# A minibinder against a DUF1795 domain-containing protein from Myxococcota

The target was a DUF1795 domain-containing protein from Myxococcota, and the sequence used may be one domain of it.

Target: METGAGAGTETATGTETETETQTMPRYEHTDVSFDVPRDWEDRSVVAFSVPAKPGQGMAANLVMTRDTLAAGEDLRRYGDRQLVEIARRLDGFQLHARQEITLGGQPALELRFGWRGQGGPLEQRLVFVAGRKPTVLSFTATMPRSEAARLDPVFDRILASVKLGQG

Starting design, a 75-residue minibinder: MTQPERNLRRFLRKMKREFREGGIEAEFEKDGDEFTASFEFIEDSELSPEQQERNFSFLLQMFLSELYYLLAALQ

The predicted pose of the binder on its target:
């Protein structure tokens, strides 16, 4: 089921393969890396959770996802479009801040807000940063409202450590 | 059934509806400690493929962040 169905195409057209297909981008993670064809789309998701402790009930997490700017859309308009959808869908939504910041040396937009989740009041920090156009990376930190003051510095340090690739 | 389990069930039903409205069929299964989610773009949707992609990206972001939170409550 792999794009190997097009492998015959690679073989047939690939006489100049070393020149045109020689450099496949490398995907890397903490404990694994592998090569992926350049024309495949990166749909990766990254998630980290605070380990659950007995009796604590709820834990915080950080999720990174990917999206695409619409034609002619800049990051500010993208973020405002997302904010409209968030405000429409989330029960008890309250925007605490909308800030233009720098992440990994790039312009980014941060939304901080609260809402009533299914398991109780939640606080979220959502940071959009432009990757290689038209890619947008979204970092979403989620925590119980009761933990927000304690965890904000942790998320600040994580965000400050972000480094964005060239590609 | 515990309250955390009830919260998760309600959330999954809500998310299934929201994905479907965005042109995506979603299926969820929890088997012990394992959780599986699968997504499929609806082929005869009135939404364009670009609209489905945007809806999927937005909803996946919201889904994952609340899902992990609710799953942690089951521990």
């Amino acid at each position: 089921m792999e794009t190997g169905a097009g492998a015959g195409t690679e073989t047939a057209t690939g006489t100049e393969t070393e020149t045109e297909t020689q450099t496949m981008p490398r995907y890397e993670h903490t404990d694994v890396s592998f090569d992926v064809p350049r024309d495949w789309e990166d749909r990766s998701v990254v998630a980290f959770s605070v380990p659950a402790k007995p009796g604590q009930g709820m834990a915080a997490n950080l999720v990174m996802t990917r999206d695409t700017l619409a034609a002619g859309e800049d990051l500010r308009r993208y973020g405002d479009r997302q904010l409209v959808e968030i405000a429409r869908r989330l029960d008890g939504f309250q925007l605490h801040a909308r800030q233009e910041i720098t992440l990994g040396g790039q312009p980014a937009l941060e939304l901080r807000f609260g809402w009533r989740g299914q398991g109780g009041p939640l606080e979220q920090r959502l940071v959009f940063v432009a990757g290689r156009k038209p890619t947008v990376l979204s970092f979403t930190a989620t925590m119980p409202r009761s933990e927000a003051a304690r965890l904000d510095p942790v998320f600040d340090r994580i965000l400050a450590s972000v480094k964005l690739g060239q590609g | 059934m515990t309250q955390p389990e009830r919260n998760l069930r309600r959330f999954l039903r809500k998310m299934k509806r929201e994905f479907r409205e965005g042109g995506i069929e979603a299926e969820f299964e929890k088997d012990g400690d394992e959780f599986t989610a699968s997504f499929e773009f609806i082929e005869d949707s009135e939404l364009s493929p670009e609209q489905q992609e945007r809806n999927f990206s937005f909803l996946l972001q919201m889904f994952l962040s609340e899902l992990y939170y609710l799953l942690a409550a089951l521990q």

All structures and effects on binding described here are a model's predictions, and none was measured.

The binder's second helix made most of the contacts. Its Leu64 and Tyr68 lay on the target's strands and an adjoining loop, Phe58 rested against a target helix, and Glu66 and Leu70 met the loop carrying target Gln118. From the first helix, Asn7, Arg10 and Phe11 also reached that glutamine. Salt bridges joined binder Glu18 to target Arg89 and binder Glu53 to target Arg43.

Each trial made one replacement in the reference, meaning the best design up to that point.

## The far end of the second helix

Trial 1 put phenylalanine in place of Tyr68, and the predicted interaction with the target benefited. The tyrosine had packed against target Ala47 and Asn61. Phenylalanine kept both contacts and added target Val63. Dropping the hydroxyl probably let the ring settle better on this largely nonpolar patch. The variant became the reference.

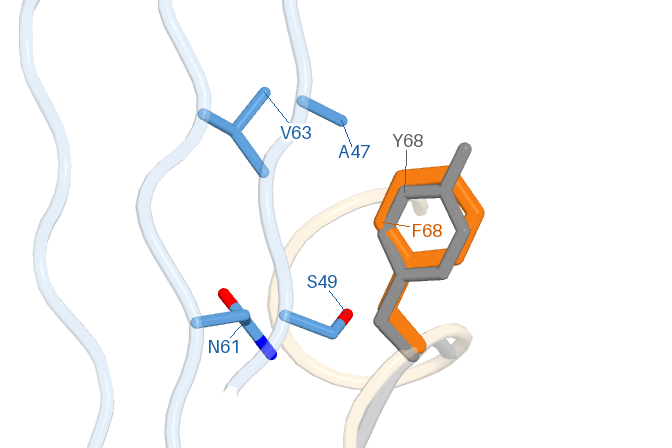
Phenylalanine (orange) in place of binder Tyr68 (gray), with target Ala47, Ser49, Asn61 and Val63 (blue). Throughout, dashed lines are the polar contacts of just the one model drawn; some don't hold up in repeat predictions, and the text doesn't count them.

Trial 2 put arginine in place of Tyr69, and there was reason to expect much weaker binding. The tyrosine had rested on target Ala59, Leu122 and Pro144. With arginine, the model could not place the binder confidently, so there were no new contacts to interpret. A long, charged side chain may be hard to accommodate among those nonpolar residues.

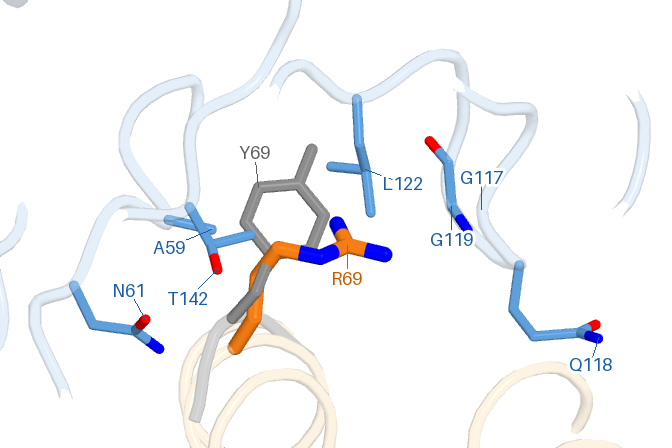
Arginine in place of binder Tyr69, with target residues including Ala59, Asn61, Leu122 and Thr142.

In trial 3, with glutamate in place of Leu70, the complex was predicted to hold less tightly than the reference. Both side chains only grazed target Gln118 and Gly119. However, binder Phe11 lost its packing on target Gln118, and binder Glu66 lost its hydrogen bond to that residue's backbone. The leucine may therefore support its neighbors in a way that a carboxylate cannot.

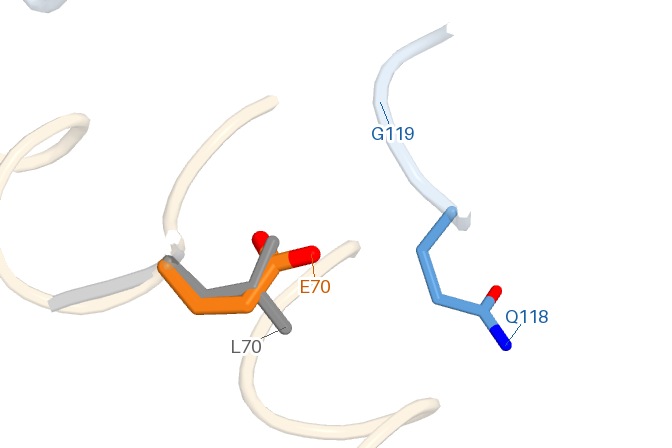
Glutamate in place of binder Leu70, with target Gln118 and Gly119.

## Along the second helix

For trial 4, the model estimated that phenylalanine in place of Leu64 diminished binding. Leucine had touched both Val45 and Val63 of the target, whereas the ring reached only Val45. Both side chains are hydrophobic, so shape was the likely difference, with the branched leucine better matched to the pair of valines.

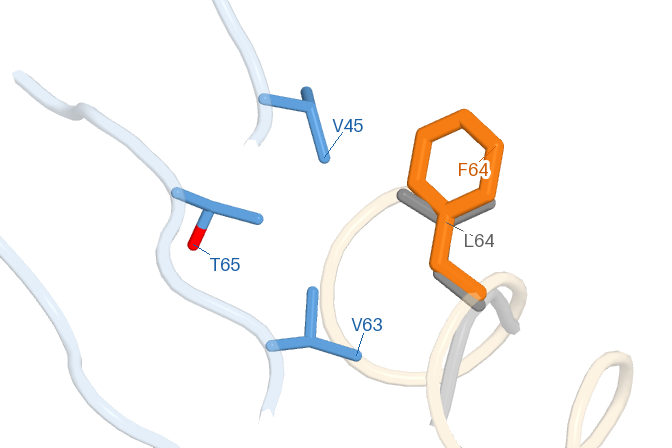
Phenylalanine in place of binder Leu64, with target Val45, Val63 and Thr65.

With tryptophan in place of Glu53 in trial 5, computed binding came out weaker than for the reference. The salt bridge to target Arg43 gave way to packing against that arginine, and other contacts shifted. Binder Ser57 traded its hydrogen bond to target Asp67 for one to the backbone of target Arg66, and binder Gln61 lost its bond to target Ser138. Binder Met62 moved from target Leu90 to Arg89, while binder Arg54 picked up target Ala70. The new contacts apparently did not make up for the lost charge pair and hydrogen bonds.

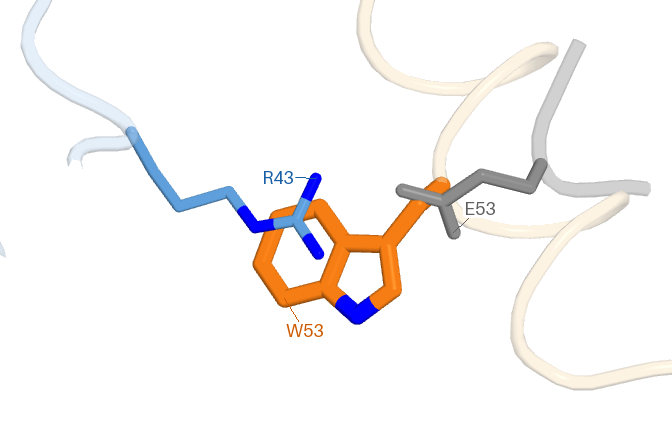
Tryptophan in place of binder Glu53, with target Arg43.

Trial 6 put isoleucine in place of Met62, and the modelled interaction suffered. Methionine had reached target Leu90, but isoleucine made no lasting contact with the target. The hydrogen bond from binder Gln61 to target Ser138 also disappeared. The shorter, beta-branched side chain probably lacked the reach this position needed.

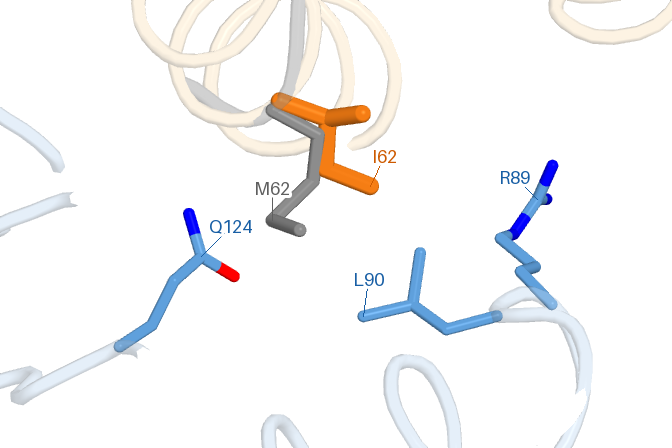
Isoleucine in place of binder Met62, with target Arg89, Leu90 and Gln124.

## Around the target's Gln118 loop

Trial 7 put glutamine in place of Phe11, on the first helix, and binding was expected to be far weaker. The phenyl ring had packed against target Gln118. The variant gave no reliable bound arrangement, which left the cause uncertain. A flexible polar side chain may be a poor substitute for a flat surface against this loop.

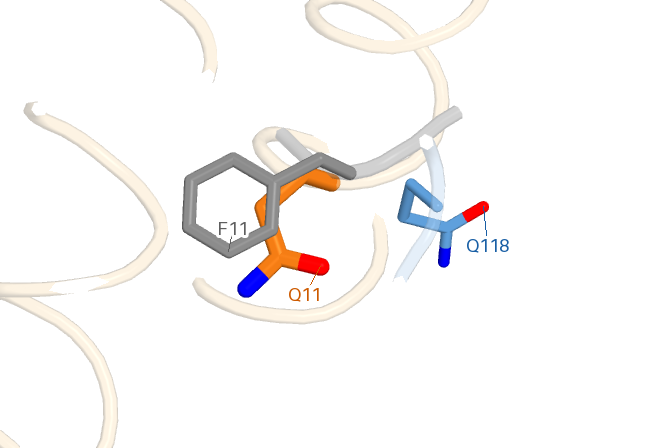
Glutamine in place of binder Phe11, with target Gln118.

In trial 8, tryptophan in place of Leu70 gave a complex predicted to bind much less tightly than the reference. Where leucine had only brushed the loop, tryptophan packed on target Gln118, Gly119 and Met58, and binder Ala73 also reached that methionine. Meanwhile binder Asn7 and Phe11 lost their packing on target Gln118, and binder Gln61 lost target Leu126. The bulky ring seems to have gained its contacts by displacing more useful ones. As with glutamate here, the Phe11 contact was among the losses.

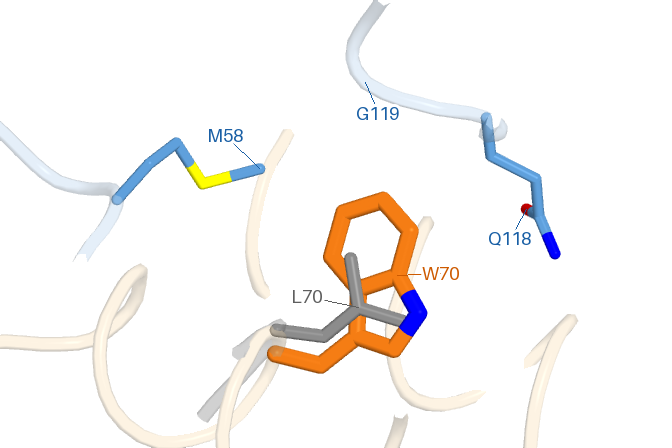
Tryptophan in place of binder Leu70, with target Met58, Gln118 and Gly119.

## Between the target's sheet and helix

For trial 9, the model estimated that arginine in place of Gln61 boosted binding. The glutamine had packed on target Leu126 and hydrogen-bonded to target Ser138. Arginine kept Leu126, added packing on target Phe128 and bonded instead to Gln82 on the target's helix. Its length plausibly let it cover nonpolar strand residues while bringing its charged tip to a polar partner. This variant, which retained Phe68, became the reference.

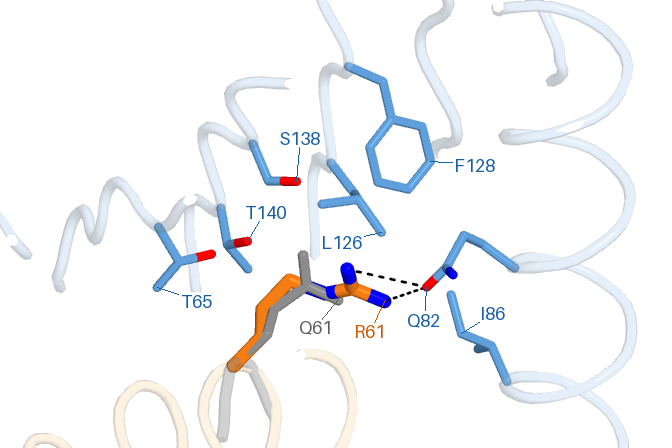
Arginine in place of binder Gln61, with target residues including Gln82, Leu126, Phe128 and Ser138.

## The flanking loops and the binder's periphery

With serine in place of Ala73 in trial 10, predicted binding came out about equal to the reference. Either residue made only glancing contact with target Gly57, and the added hydroxyl found no hydrogen-bond partner on the target. Alanine stayed.

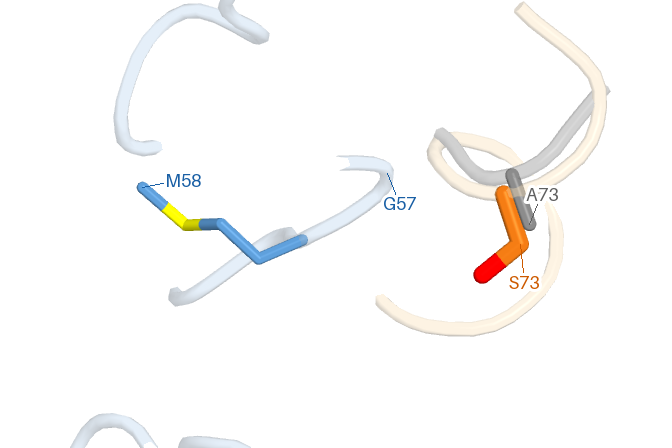
Serine in place of binder Ala73, with target Gly57 and Met58.

Trial 11 put isoleucine in place of Phe11, and the predicted interaction suffered badly. Isoleucine scarcely reached target Gln118, on which the ring had packed. A new hydrogen bond from binder Arg61 to target Tyr78 did not offset the change. Taken with the glutamine result, this suggested that position 11 needed the ring's size or flatness, and that being hydrophobic was not enough.

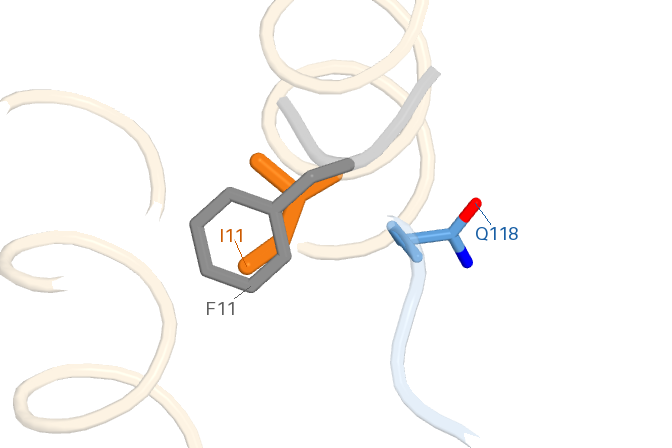
Isoleucine in place of binder Phe11, with target Gln118.

Trial 12 put glutamate in place of Ala73, and there was reason to expect little change in binding. Glutamate skimmed target Gly57, as alanine had, and also came just within reach of target Gly119. The position seemed exposed enough to accept a charge without profiting from it, and alanine again stayed.

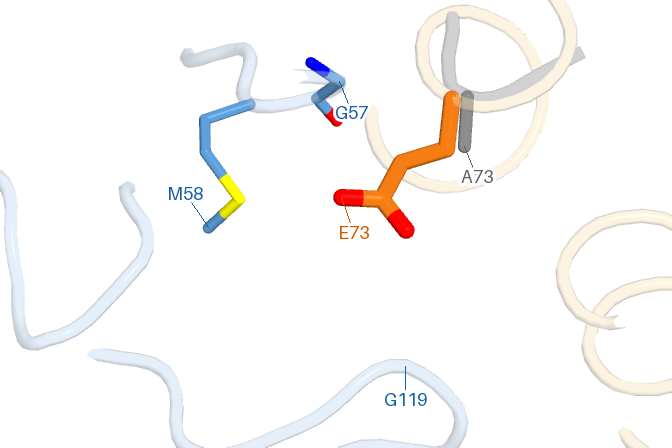
Glutamate in place of binder Ala73, with target Gly57, Met58 and Gly119.

In trial 13, with valine in place of Ser38, the complex was predicted to bind about as tightly as the reference. This position lay on the binder's second strand, and neither residue had sustained contact with the target. Valine generally suits strands, but it brought no evident gain and was not kept.

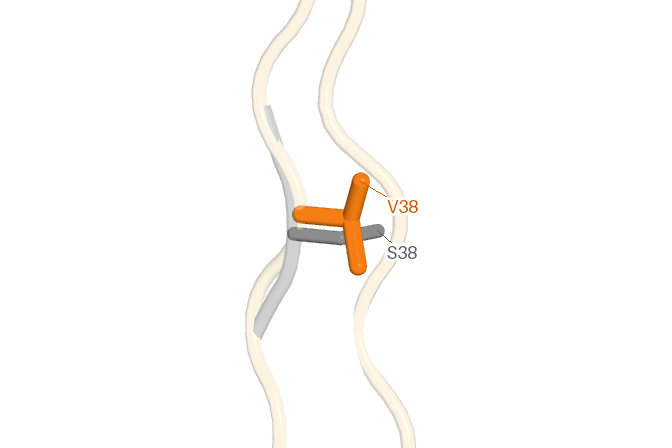
Valine in place of binder Ser38, with no target residue close enough to be drawn.

For trial 14, the model estimated that threonine in place of Tyr69 improved binding. The tyrosine's contacts with target Ala59, Leu122 and Pro144 gave way to packing on target Met58 and Thr142, and binder Ala73 now sat against target Gly57. A compact side chain may have let the end of the helix lie closer to the target. That would also fit the poor result with the long arginine here. Threonine joined Phe68 and Arg61 in the new reference.

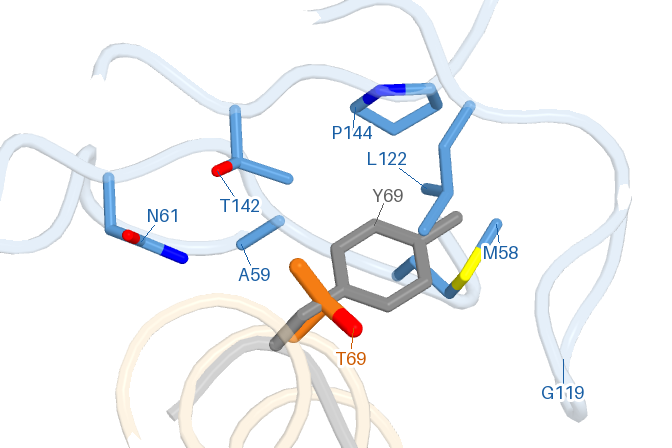
Threonine in place of binder Tyr69, with target residues including Met58, Ala59, Leu122, Thr142 and Pro144.

With arginine in place of Lys16 in trial 15, computed binding came out roughly level with the reference. The replacement preserved the positive charge at a first-helix position where neither residue consistently touched the target. Lysine was retained.

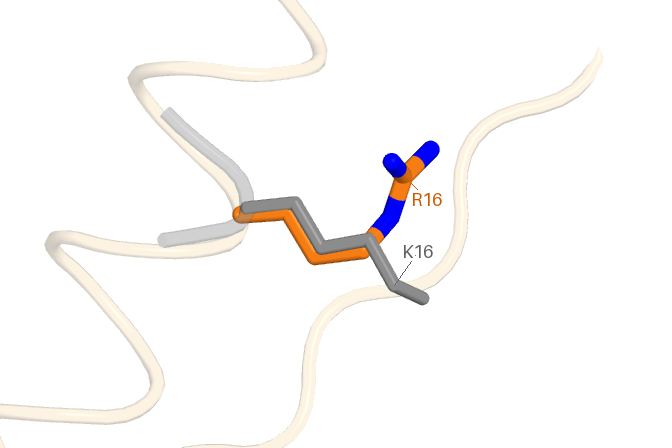
Arginine in place of binder Lys16, with no target residue close enough to be drawn.

Trial 16 put methionine in place of Glu66, and the predicted interaction suffered. Glutamate had packed on target Trp115 and hydrogen-bonded to the backbone of target Gln118. Methionine kept Trp115 and added target Leu122, but the backbone bond was lost. So were the hydrogen bonds from binder Arg10 to target Gln118 and from binder Ser65 to target Gln124, along with binder Met62's packing on target Leu90. Binder Thr69 gained a bond to target Asn61. The carboxylate probably anchored a polar network that extra nonpolar contact could not replace.

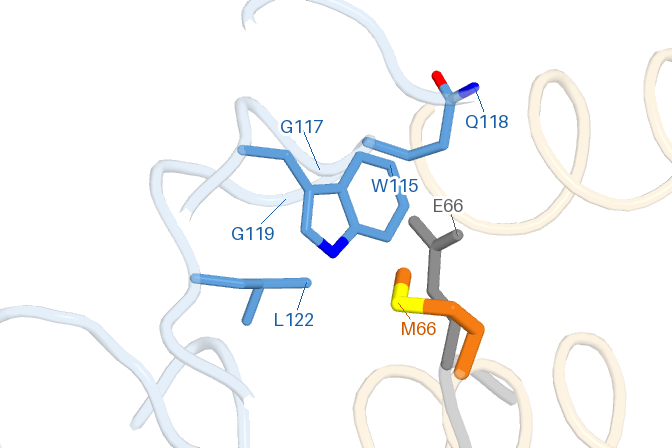
Methionine in place of binder Glu66, with target Trp115, Gly117, Gln118, Gly119 and Leu122.

## The whole interface

The best design came from trial 14 and carried Arg61, Phe68 and Thr69. It was predicted to bind far better than the starting design, and its interface was modelled with confidence.

Final design: MTQPERNLRRFLRKMKREFREGGIEAEFEKDGDEFTASFEFIEDSELSPEQQERNFSFLLRMFLSELFTLLAALQ

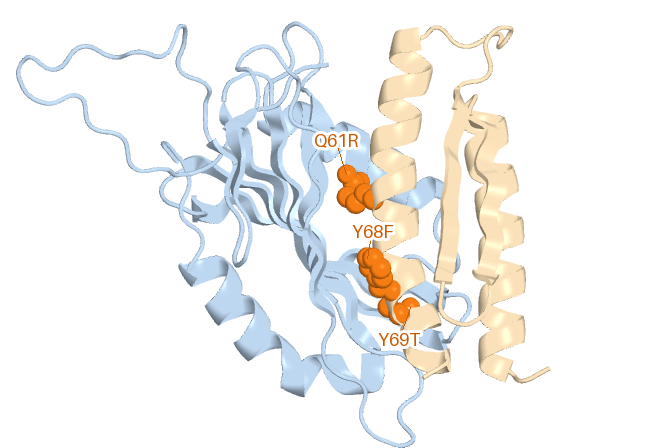
The final complex, with the target in pale blue, the binder in pale orange and the side chains that differ from the start as orange spheres.

## What the target wants from a binder

The predictions favored a helix laid across the target's strands, with side chains matched closely in shape. On the binder, that meant leucine at 64 and phenylalanine at 68 over target Val45, Ala47 and Val63, and a compact threonine at 69. Long side chains suited two positions: arginine at 61, spanning target Leu126, Phe128 and Gln82, and methionine at 62, reaching target Leu90.

At the target's Gln118 loop, the predictions favored an aromatic ring at binder position 11, a hydrogen-bonding glutamate at 66 and a moderately sized nonpolar residue at 70. Binder Glu53 was best left paired with target Arg43. The contacts of binder Asn7, Arg10, Glu18, Ser57, Phe58 and Ser65 were also present in the final model, though these residues were never replaced.

The predictions argued against large rings at binder positions 53, 64 and 70, glutamate at 70, arginine at 69, isoleucine at 62, methionine at 66 and loss of the ring at 11. The replacements tried at 16, 38 and 73 made little predicted difference. Added contact tended to help when the surrounding contacts survived, and tended to cost predicted binding when it disturbed the grip on target Gln118.